Client: Which surface of my target, a DUF1491 domain-containing protein from Alphaproteobacteria, does this 63-residue minibinder cover?

Target: MTEPRLKARLLVQAILRRYDLEAIPAYIRRKGDPDSGTVLLKIALGPREALLLSQARDAEGRPGWLRQGGGAIAEADAEAAIEKAVKRDPDVYVIEVEDGKGRIFVEGPLL

Starting binder: NEEIRDYYQDQLRQIEEQARAKREEVERARSRAARALAERGYRAFQKMYALVARRFQRWLASQ

This is the structural model for those sequences.
């Protein structure tokens, strides 16, 4: 029996709740497939920069999160990456957060 | 593109609903801490609404 994985809808709800507890605005910018979809998390740091996180797996297949570009990237670059990801995988959720401190409230390692 | 327009309108609707829910939480808060947290959330969603609306306006102008 494989280890249970969290449905995308439940993962998204958990992320949104975590931000809500800190009064950090977060919303579902784009719904994906609630069972099997993956999650992109954009954290707007300000008008010109963002963090963009995608679900990934390490070399041992363990789940985690990858920061696009390794850290803060230009807002325009984050938007372009989101458009490309949605085009390639219509099942993806996009959550947008606004937080100048860039707080990352996801479970699992940052890869 | 009408699909992208609907996408932005749905986002703005969702953010507005979140702001409204926070306003109701302020009214129903039973402690100073809960009220302060909800008030911060309300203002934060209002700012987020403005950001998304500006993004939508830029997209419209590019069509």
């Amino acid at each position: 029996m494989t280890e249970p994985r969290l449905k995308a809808r439940l993962l998204v709800q958990a992320i949104l709740r975590r931000y809500d507890l800190e009064a950090i605005p977060a919303y579902i910018r784009r719904k994906g497939d609630p069972d099997s979809g993956t999650v992109l998390l954009k954290i707007a740091l300000g008008p010109r920069e963002a963090l963009l996180l995608s679900q990934a797996r390490d070399a041992e297949g363990r789940p985690g999160w990858l920061r696009q570009g390794g850290g803060a990237i230009a807002e325009a670059d984050a938007e372009a990456a989101i458009e490309k990801a949605v085009k390639r995988d219509p099942d993806v959720y996009v959550i947008e957060v606004e937080d100048g401190k860039g707080r990352i409230f996801v479970e699992g390692p940052l890869l | 593109n009408e699909e992208i327009r609907d996408y932005y309108q749905d986002q703005l609707r969702q953010i507005e609903e979140q702001a409204r829910a926070k306003r109701e939480e302020v009214e129903r808060a039973r402690s100073r801490a809960a009220r302060a947290l909800a008030e911060r959330g309300y203002r934060a969603f209002q700012k987020m609404y403005a950001l998304v609306a500006r993004r939508f306006q830029r997209w419209l102008a590019s069509q």

Consultant: Its two helices cover the target's strand residues A26 to R29, the preceding loop with A23 and P25, and charged neighbours including D20, K42, E75, E96 and E98. All structures and binding effects here are computed predictions, with no experimental measurements behind them.

Client: Take the starting binder as the baseline. Were it to carry K22Y, how would it fare?

Consultant: Likely far worse. K22, on the binder's first helix, forms a salt bridge with target D20. The variant has no reliable pose, but tyrosine lacks the positive charge that pairing needs, which may explain the drop.

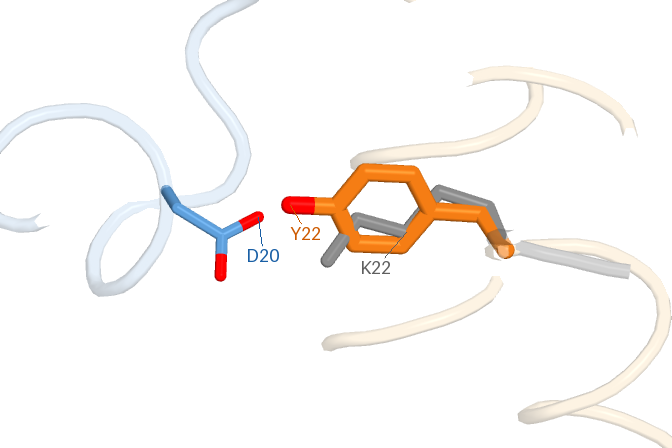
K22Y overlaid on the baseline pose near target D20, with the old side chain gray, the new one orange and target residues blue. Only one of the repeated predictions is pictured each time, with dashes for its possible hydrogen bonds; the text counts only contacts that most of the models share.

Client: Does Q14W weaken or strengthen binding?

Consultant: It weakens predicted binding sharply. Binder Q14, on the first helix, hydrogen-bonds to the backbone of target I28. With tryptophan the binder cannot be placed confidently; a bulky ring probably fits poorly where a slim amide reaches the strand.

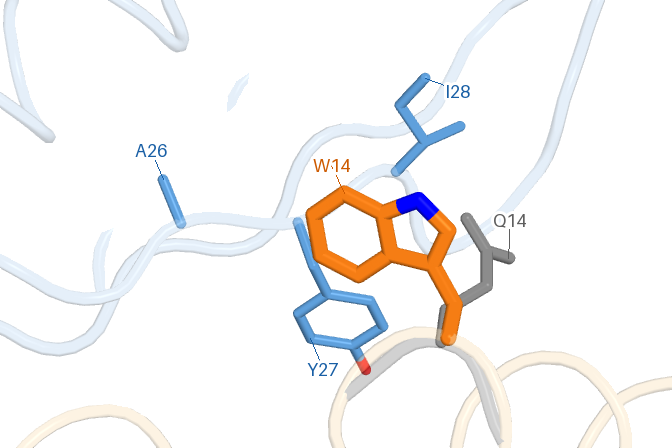
Q14W overlaid on the baseline pose beside target A26, Y27 and I28.

Client: Describe how the L37Y variant binds compared with the baseline.

Consultant: Much more weakly, by prediction. L37, on the binder's second helix, rests against A23 in the target's loop. The new contacts are uncertain, though tyrosine may be too long and rigid for that spot.

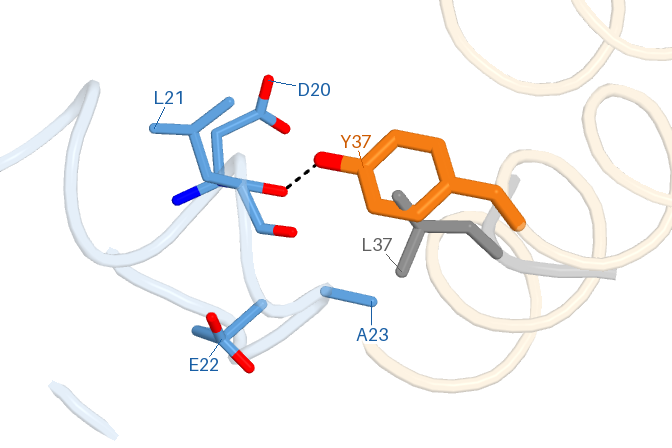
L37Y with target D20, L21, E22 and A23.

Client: Verdict on G41W?

Consultant: Predicted to be strongly detrimental. Binder G41, a turn further along, just grazes target A23, and no dependable arrangement emerges with tryptophan. Having no side chain plausibly lets the helix lie close to the loop.

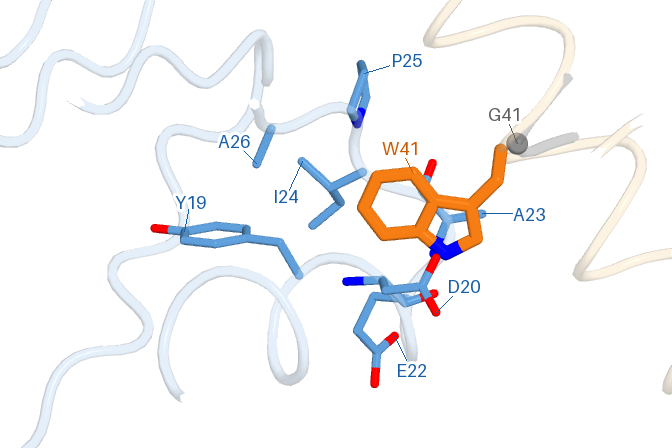
G41W overlaid on the baseline pose, with target residues including A23, I24 and P25.

Client: How would the binder fare with L37F?

Consultant: Likely far worse than the baseline. Leucine's contact with target A23 gives way to an uncertain pose. Since phenylalanine and tyrosine both do badly, the aromatic ring is a likelier cause than tyrosine's hydroxyl.

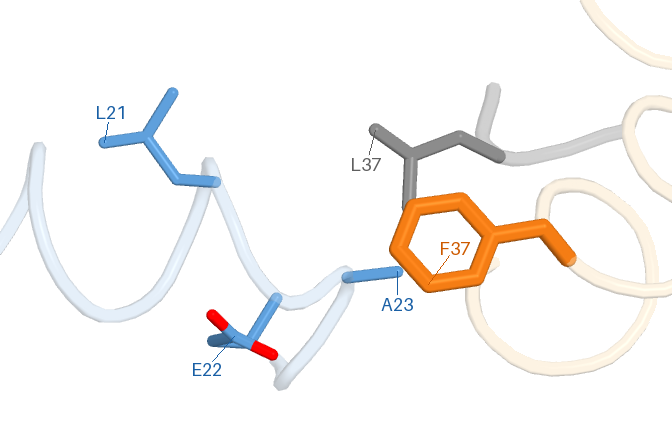
L37F beside target L21, E22 and A23.

Client: Does K47F strengthen binding or weaken it?

Consultant: It is expected to weaken it greatly. K47, on the binder's second helix, only brushes target E98, and the variant has no trustworthy pose. So slight a contact hardly explains the loss, although longer-range attraction to the glutamate could matter.

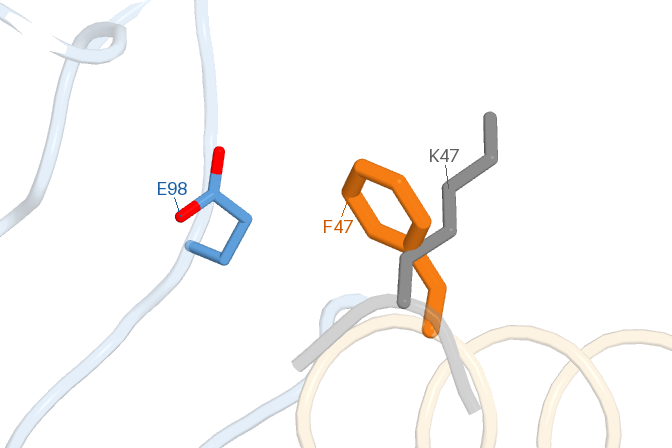
K47F near target E98.

Client: How does I15L bind relative to the baseline?

Consultant: More weakly, as modelled. I15, on the binder's first helix, lies against target Y27, while leucine's placement is unresolved. The two are equally large and both hydrophobic, so isoleucine's branching near the backbone may suit that ring better.

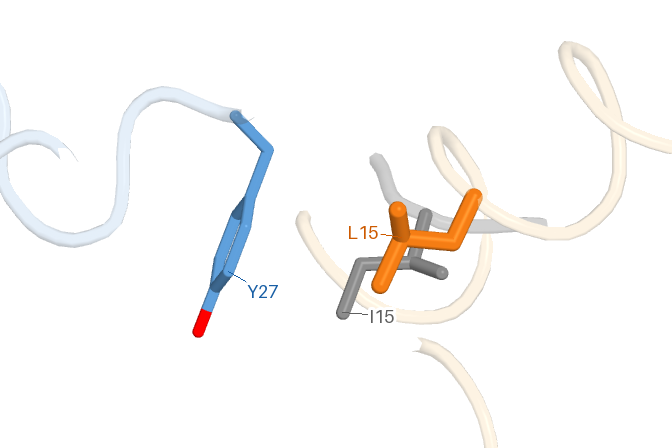
I15L beside target Y27.

Client: Your verdict on K22F?

Consultant: Very detrimental, according to the prediction, with no settled pose. Phenylalanine cannot keep lysine's salt bridge to target D20. Both aromatic replacements point to a need for positive charge, though their bulk could also contribute.

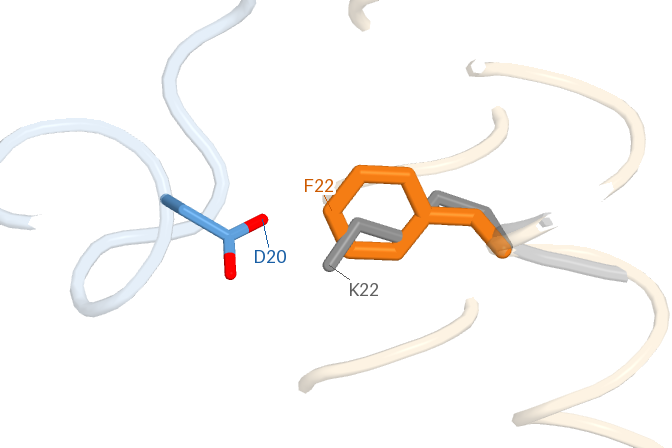
K22F overlaid on the baseline pose near target D20.

Client: Were the binder to carry Q14Y, how would it do?

Consultant: Likely far worse. Glutamine's hydrogen bond to the target's I28 backbone has no clear successor, because the complex becomes uncertain. As with tryptophan, I infer that a ring cannot stand in for the amide, even with a polar group of its own.

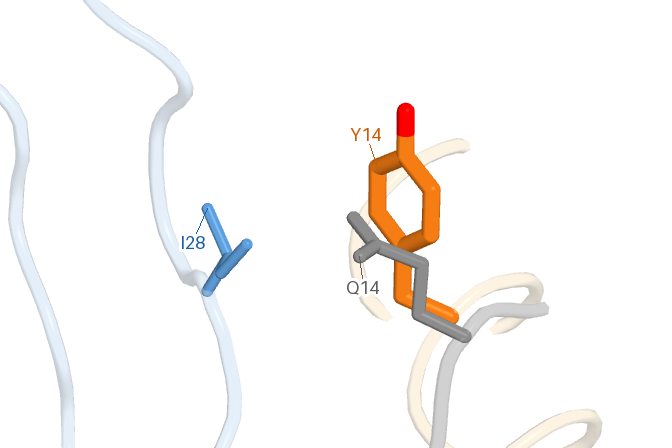
Q14Y beside target I28.

Client: Does R55N weaken or strengthen binding?

Consultant: It weakens computed binding severely. R55, on the binder's second helix, forms salt bridges with target E75 and E96 while sitting near the target's positive R29 and K42. Asparagine yields no convincing pose; being short and neutral, it presumably forfeits the attraction to those glutamates.

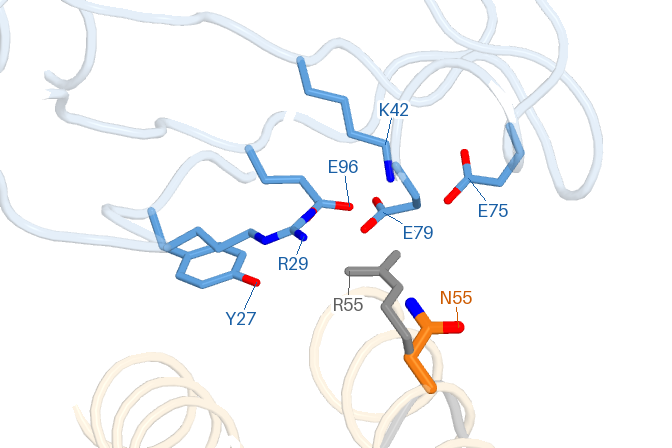
R55N overlaid on the baseline pose, with target residues including R29, K42, E75 and E96.

Client: Describe how L51K compares.

Consultant: It is predicted to bind about as the baseline does. L51, on the binder's second helix, skims target E98, whereas lysine lies against it and forms a salt bridge. Elsewhere, binder Y7 gains a hydrogen bond to target E79, and binder M48 loses contact with target V97. Such shifts may cancel, and exposed salt bridges often add little. The baseline remains the starting binder.

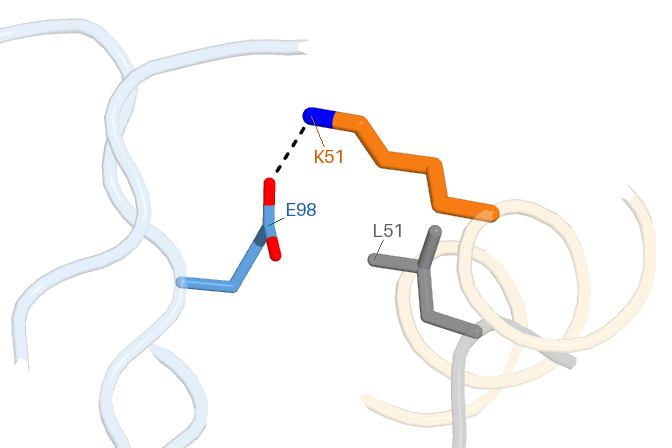
L51K beside target E98.

Client: Verdict on R55K?

Consultant: Predicted to be beneficial, so it joins the baseline. Lysine keeps the salt bridge to target E75 and stays near K42, but drops both the bridge to E96 and the unfavorable approach to R29. Binder Q14 gains a hydrogen bond to the target's R29 backbone, and binder Q18 now meets target Y27. Given the asparagine result, the site seems to want positive charge, with lysine's smaller tip perhaps fitting better among mixed charges.

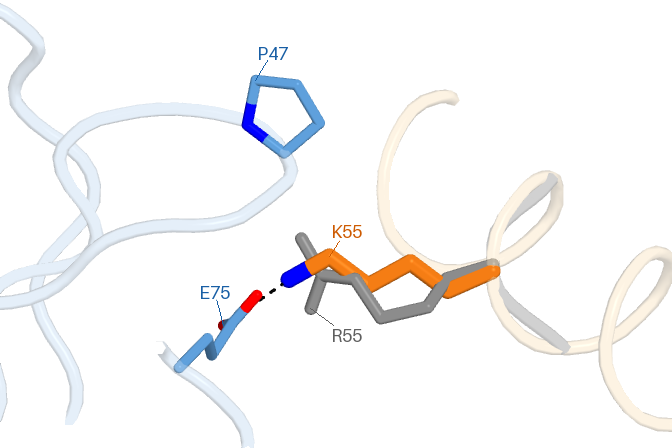
R55K near target P47 and E75, with the previous binder overlaid on the new pose.

Client: How would that baseline fare with Q18Y?

Consultant: Likely better, and the mutation is carried forward with R55K. Glutamine at this first-helix position rests on target Y27. Tyrosine keeps that contact and adds a hydrogen bond to the target's I28 backbone, while binder Q11 regains a contact with target R29 that it lost with R55K. The ring plausibly offers a broad packing face while holding its hydroxyl within reach of the strand.

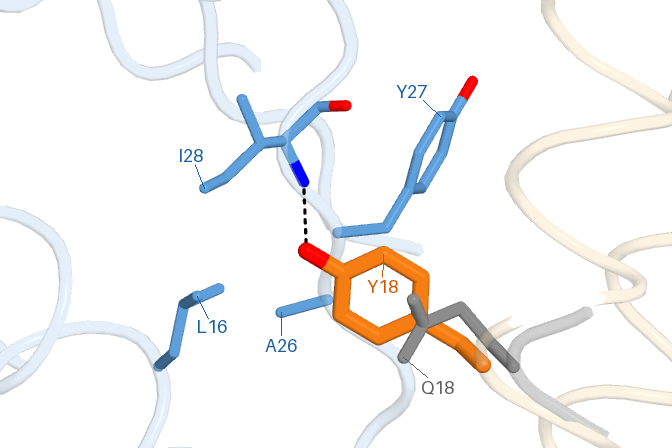
Q18Y with target L16, A26, Y27 and I28.

Client: Does F45V weaken or strengthen binding?

Consultant: It weakens it greatly in the prediction. F45, on the binder's second helix, covers target P25 and A26. Valine leaves the binding geometry in doubt; it is probably too short to fill that space, and it also favors helices less.

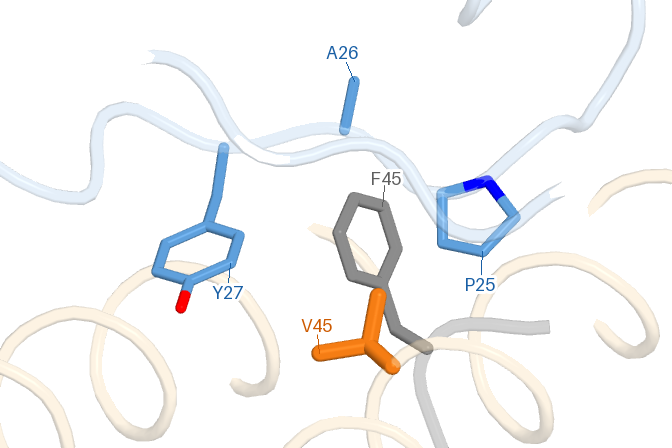
F45V beside target P25, A26 and Y27.

Client: Describe the binding of Q14R against the baseline.

Consultant: It is expected to be much weaker. In this baseline, binder Q14 touches target Y27 and hydrogen-bonds to the R29 backbone. Arginine finds no consistent contact, and binder Y18 loses its hydrogen bond to target I28. Extra length, or repulsion from target R29, may unsettle the helix along the strand.

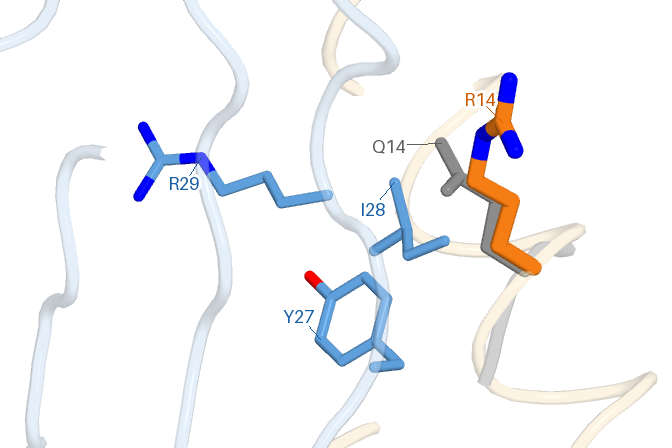
Q14R with target Y27, I28 and R29.

Client: And the verdict on Y7S?

Consultant: Strongly beneficial by prediction, so the baseline takes it on. Y7, early in the binder's first helix, lies against target R29 and hydrogen-bonds to it. Serine scarcely reaches that residue, and binder Q14 loses its bond to the R29 backbone. These contacts do not explain the gain; possibly the large ring imposes a strain that serine relieves.

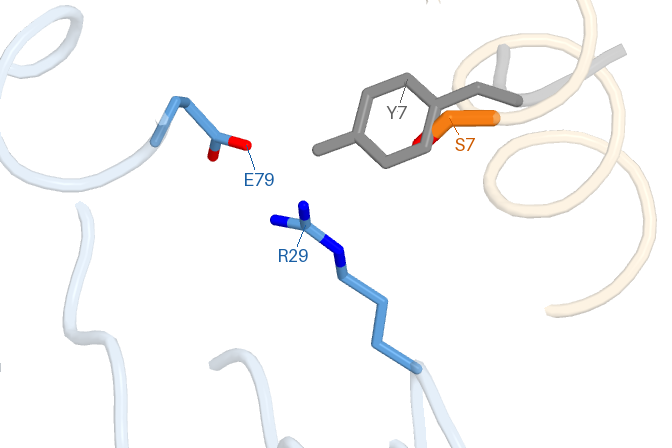
Y7S near target R29 and E79.

Client: Were the binder to carry Y18I, how would it fare?

Consultant: Likely worse, so tyrosine stays. Binder Y18 sits against target Y27 and bonds to the I28 backbone, whereas isoleucine makes only glancing contact with A26 and Y27. Binder Q11 and Q14 pick up packing against the strand, apparently too little to replace the ring and its hydroxyl.

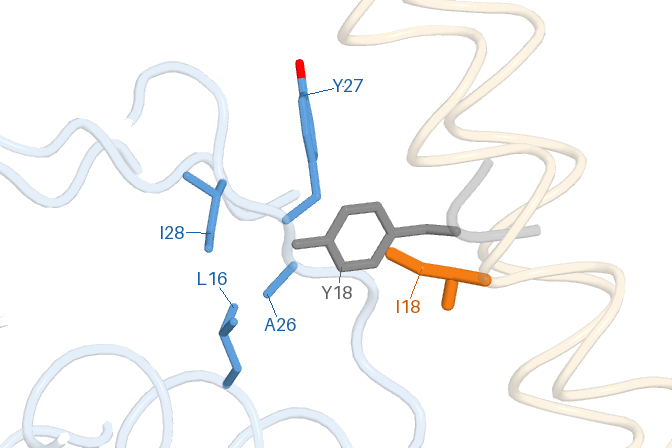
Y18I with target L16, A26, Y27 and I28.

Client: Does A44W strengthen or weaken binding?

Consultant: It weakens modelled binding drastically. A44, on the binder's second helix, tucks against target P25. No credible pose emerges for tryptophan, which suggests that a space suited to a methyl group cannot take its rings.

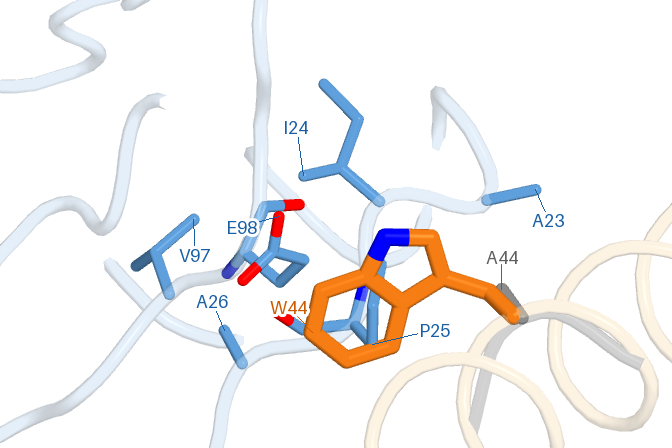
A44W overlaid on the baseline pose, with target residues including P25, V97 and E98.

Client: Which variant ranks best overall?

Consultant: Y7S/Q18Y/R55K, which has a confidently modelled interface and is predicted to bind far better than the starting binder.

Its sequence: NEEIRDSYQDQLRQIEEYARAKREEVERARSRAARALAERGYRAFQKMYALVARKFQRWLASQ

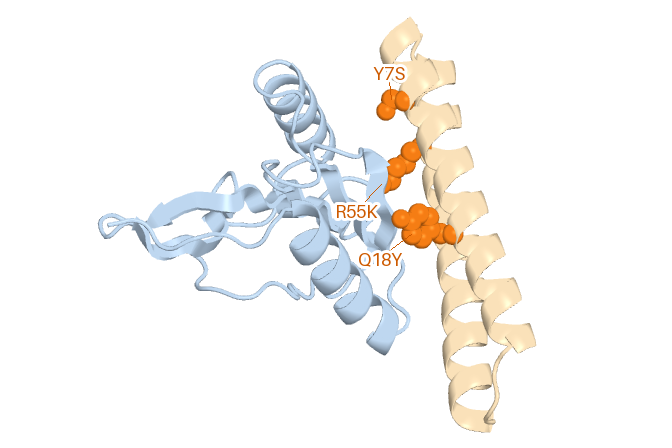
The whole complex, with the target pale blue, the binder pale orange and the Y7S/Q18Y/R55K side chains as orange spheres.

Client: So what does this target want from a binder?

Consultant: The predictions favor a first helix fitted around target Y27 and the adjoining backbone. Binder I15 supplies hydrophobic packing, Q14 and Y18 touch Y27 and hydrogen-bond to the target's I28 backbone, and serine is preferred to tyrosine at binder position 7. On the second helix, they favor small G41 and A44 beside the target's loop, aliphatic L37, and a large F45 over target P25 and A26. Binder Q11 bonds to target Y27 and binder M48 spans target P25, Y27 and E96 to E98, though no variant tests either.

They also favor lysines at binder positions 22 and 55, paired with target D20 and E75, while another at 51 makes little difference. They argue against aromatics at binder positions 14, 22, 37, 41, 44 and 47, arginine at 14, leucine at 15, trading the rings at 18 or 45 for smaller branched side chains, and a short neutral residue at 55.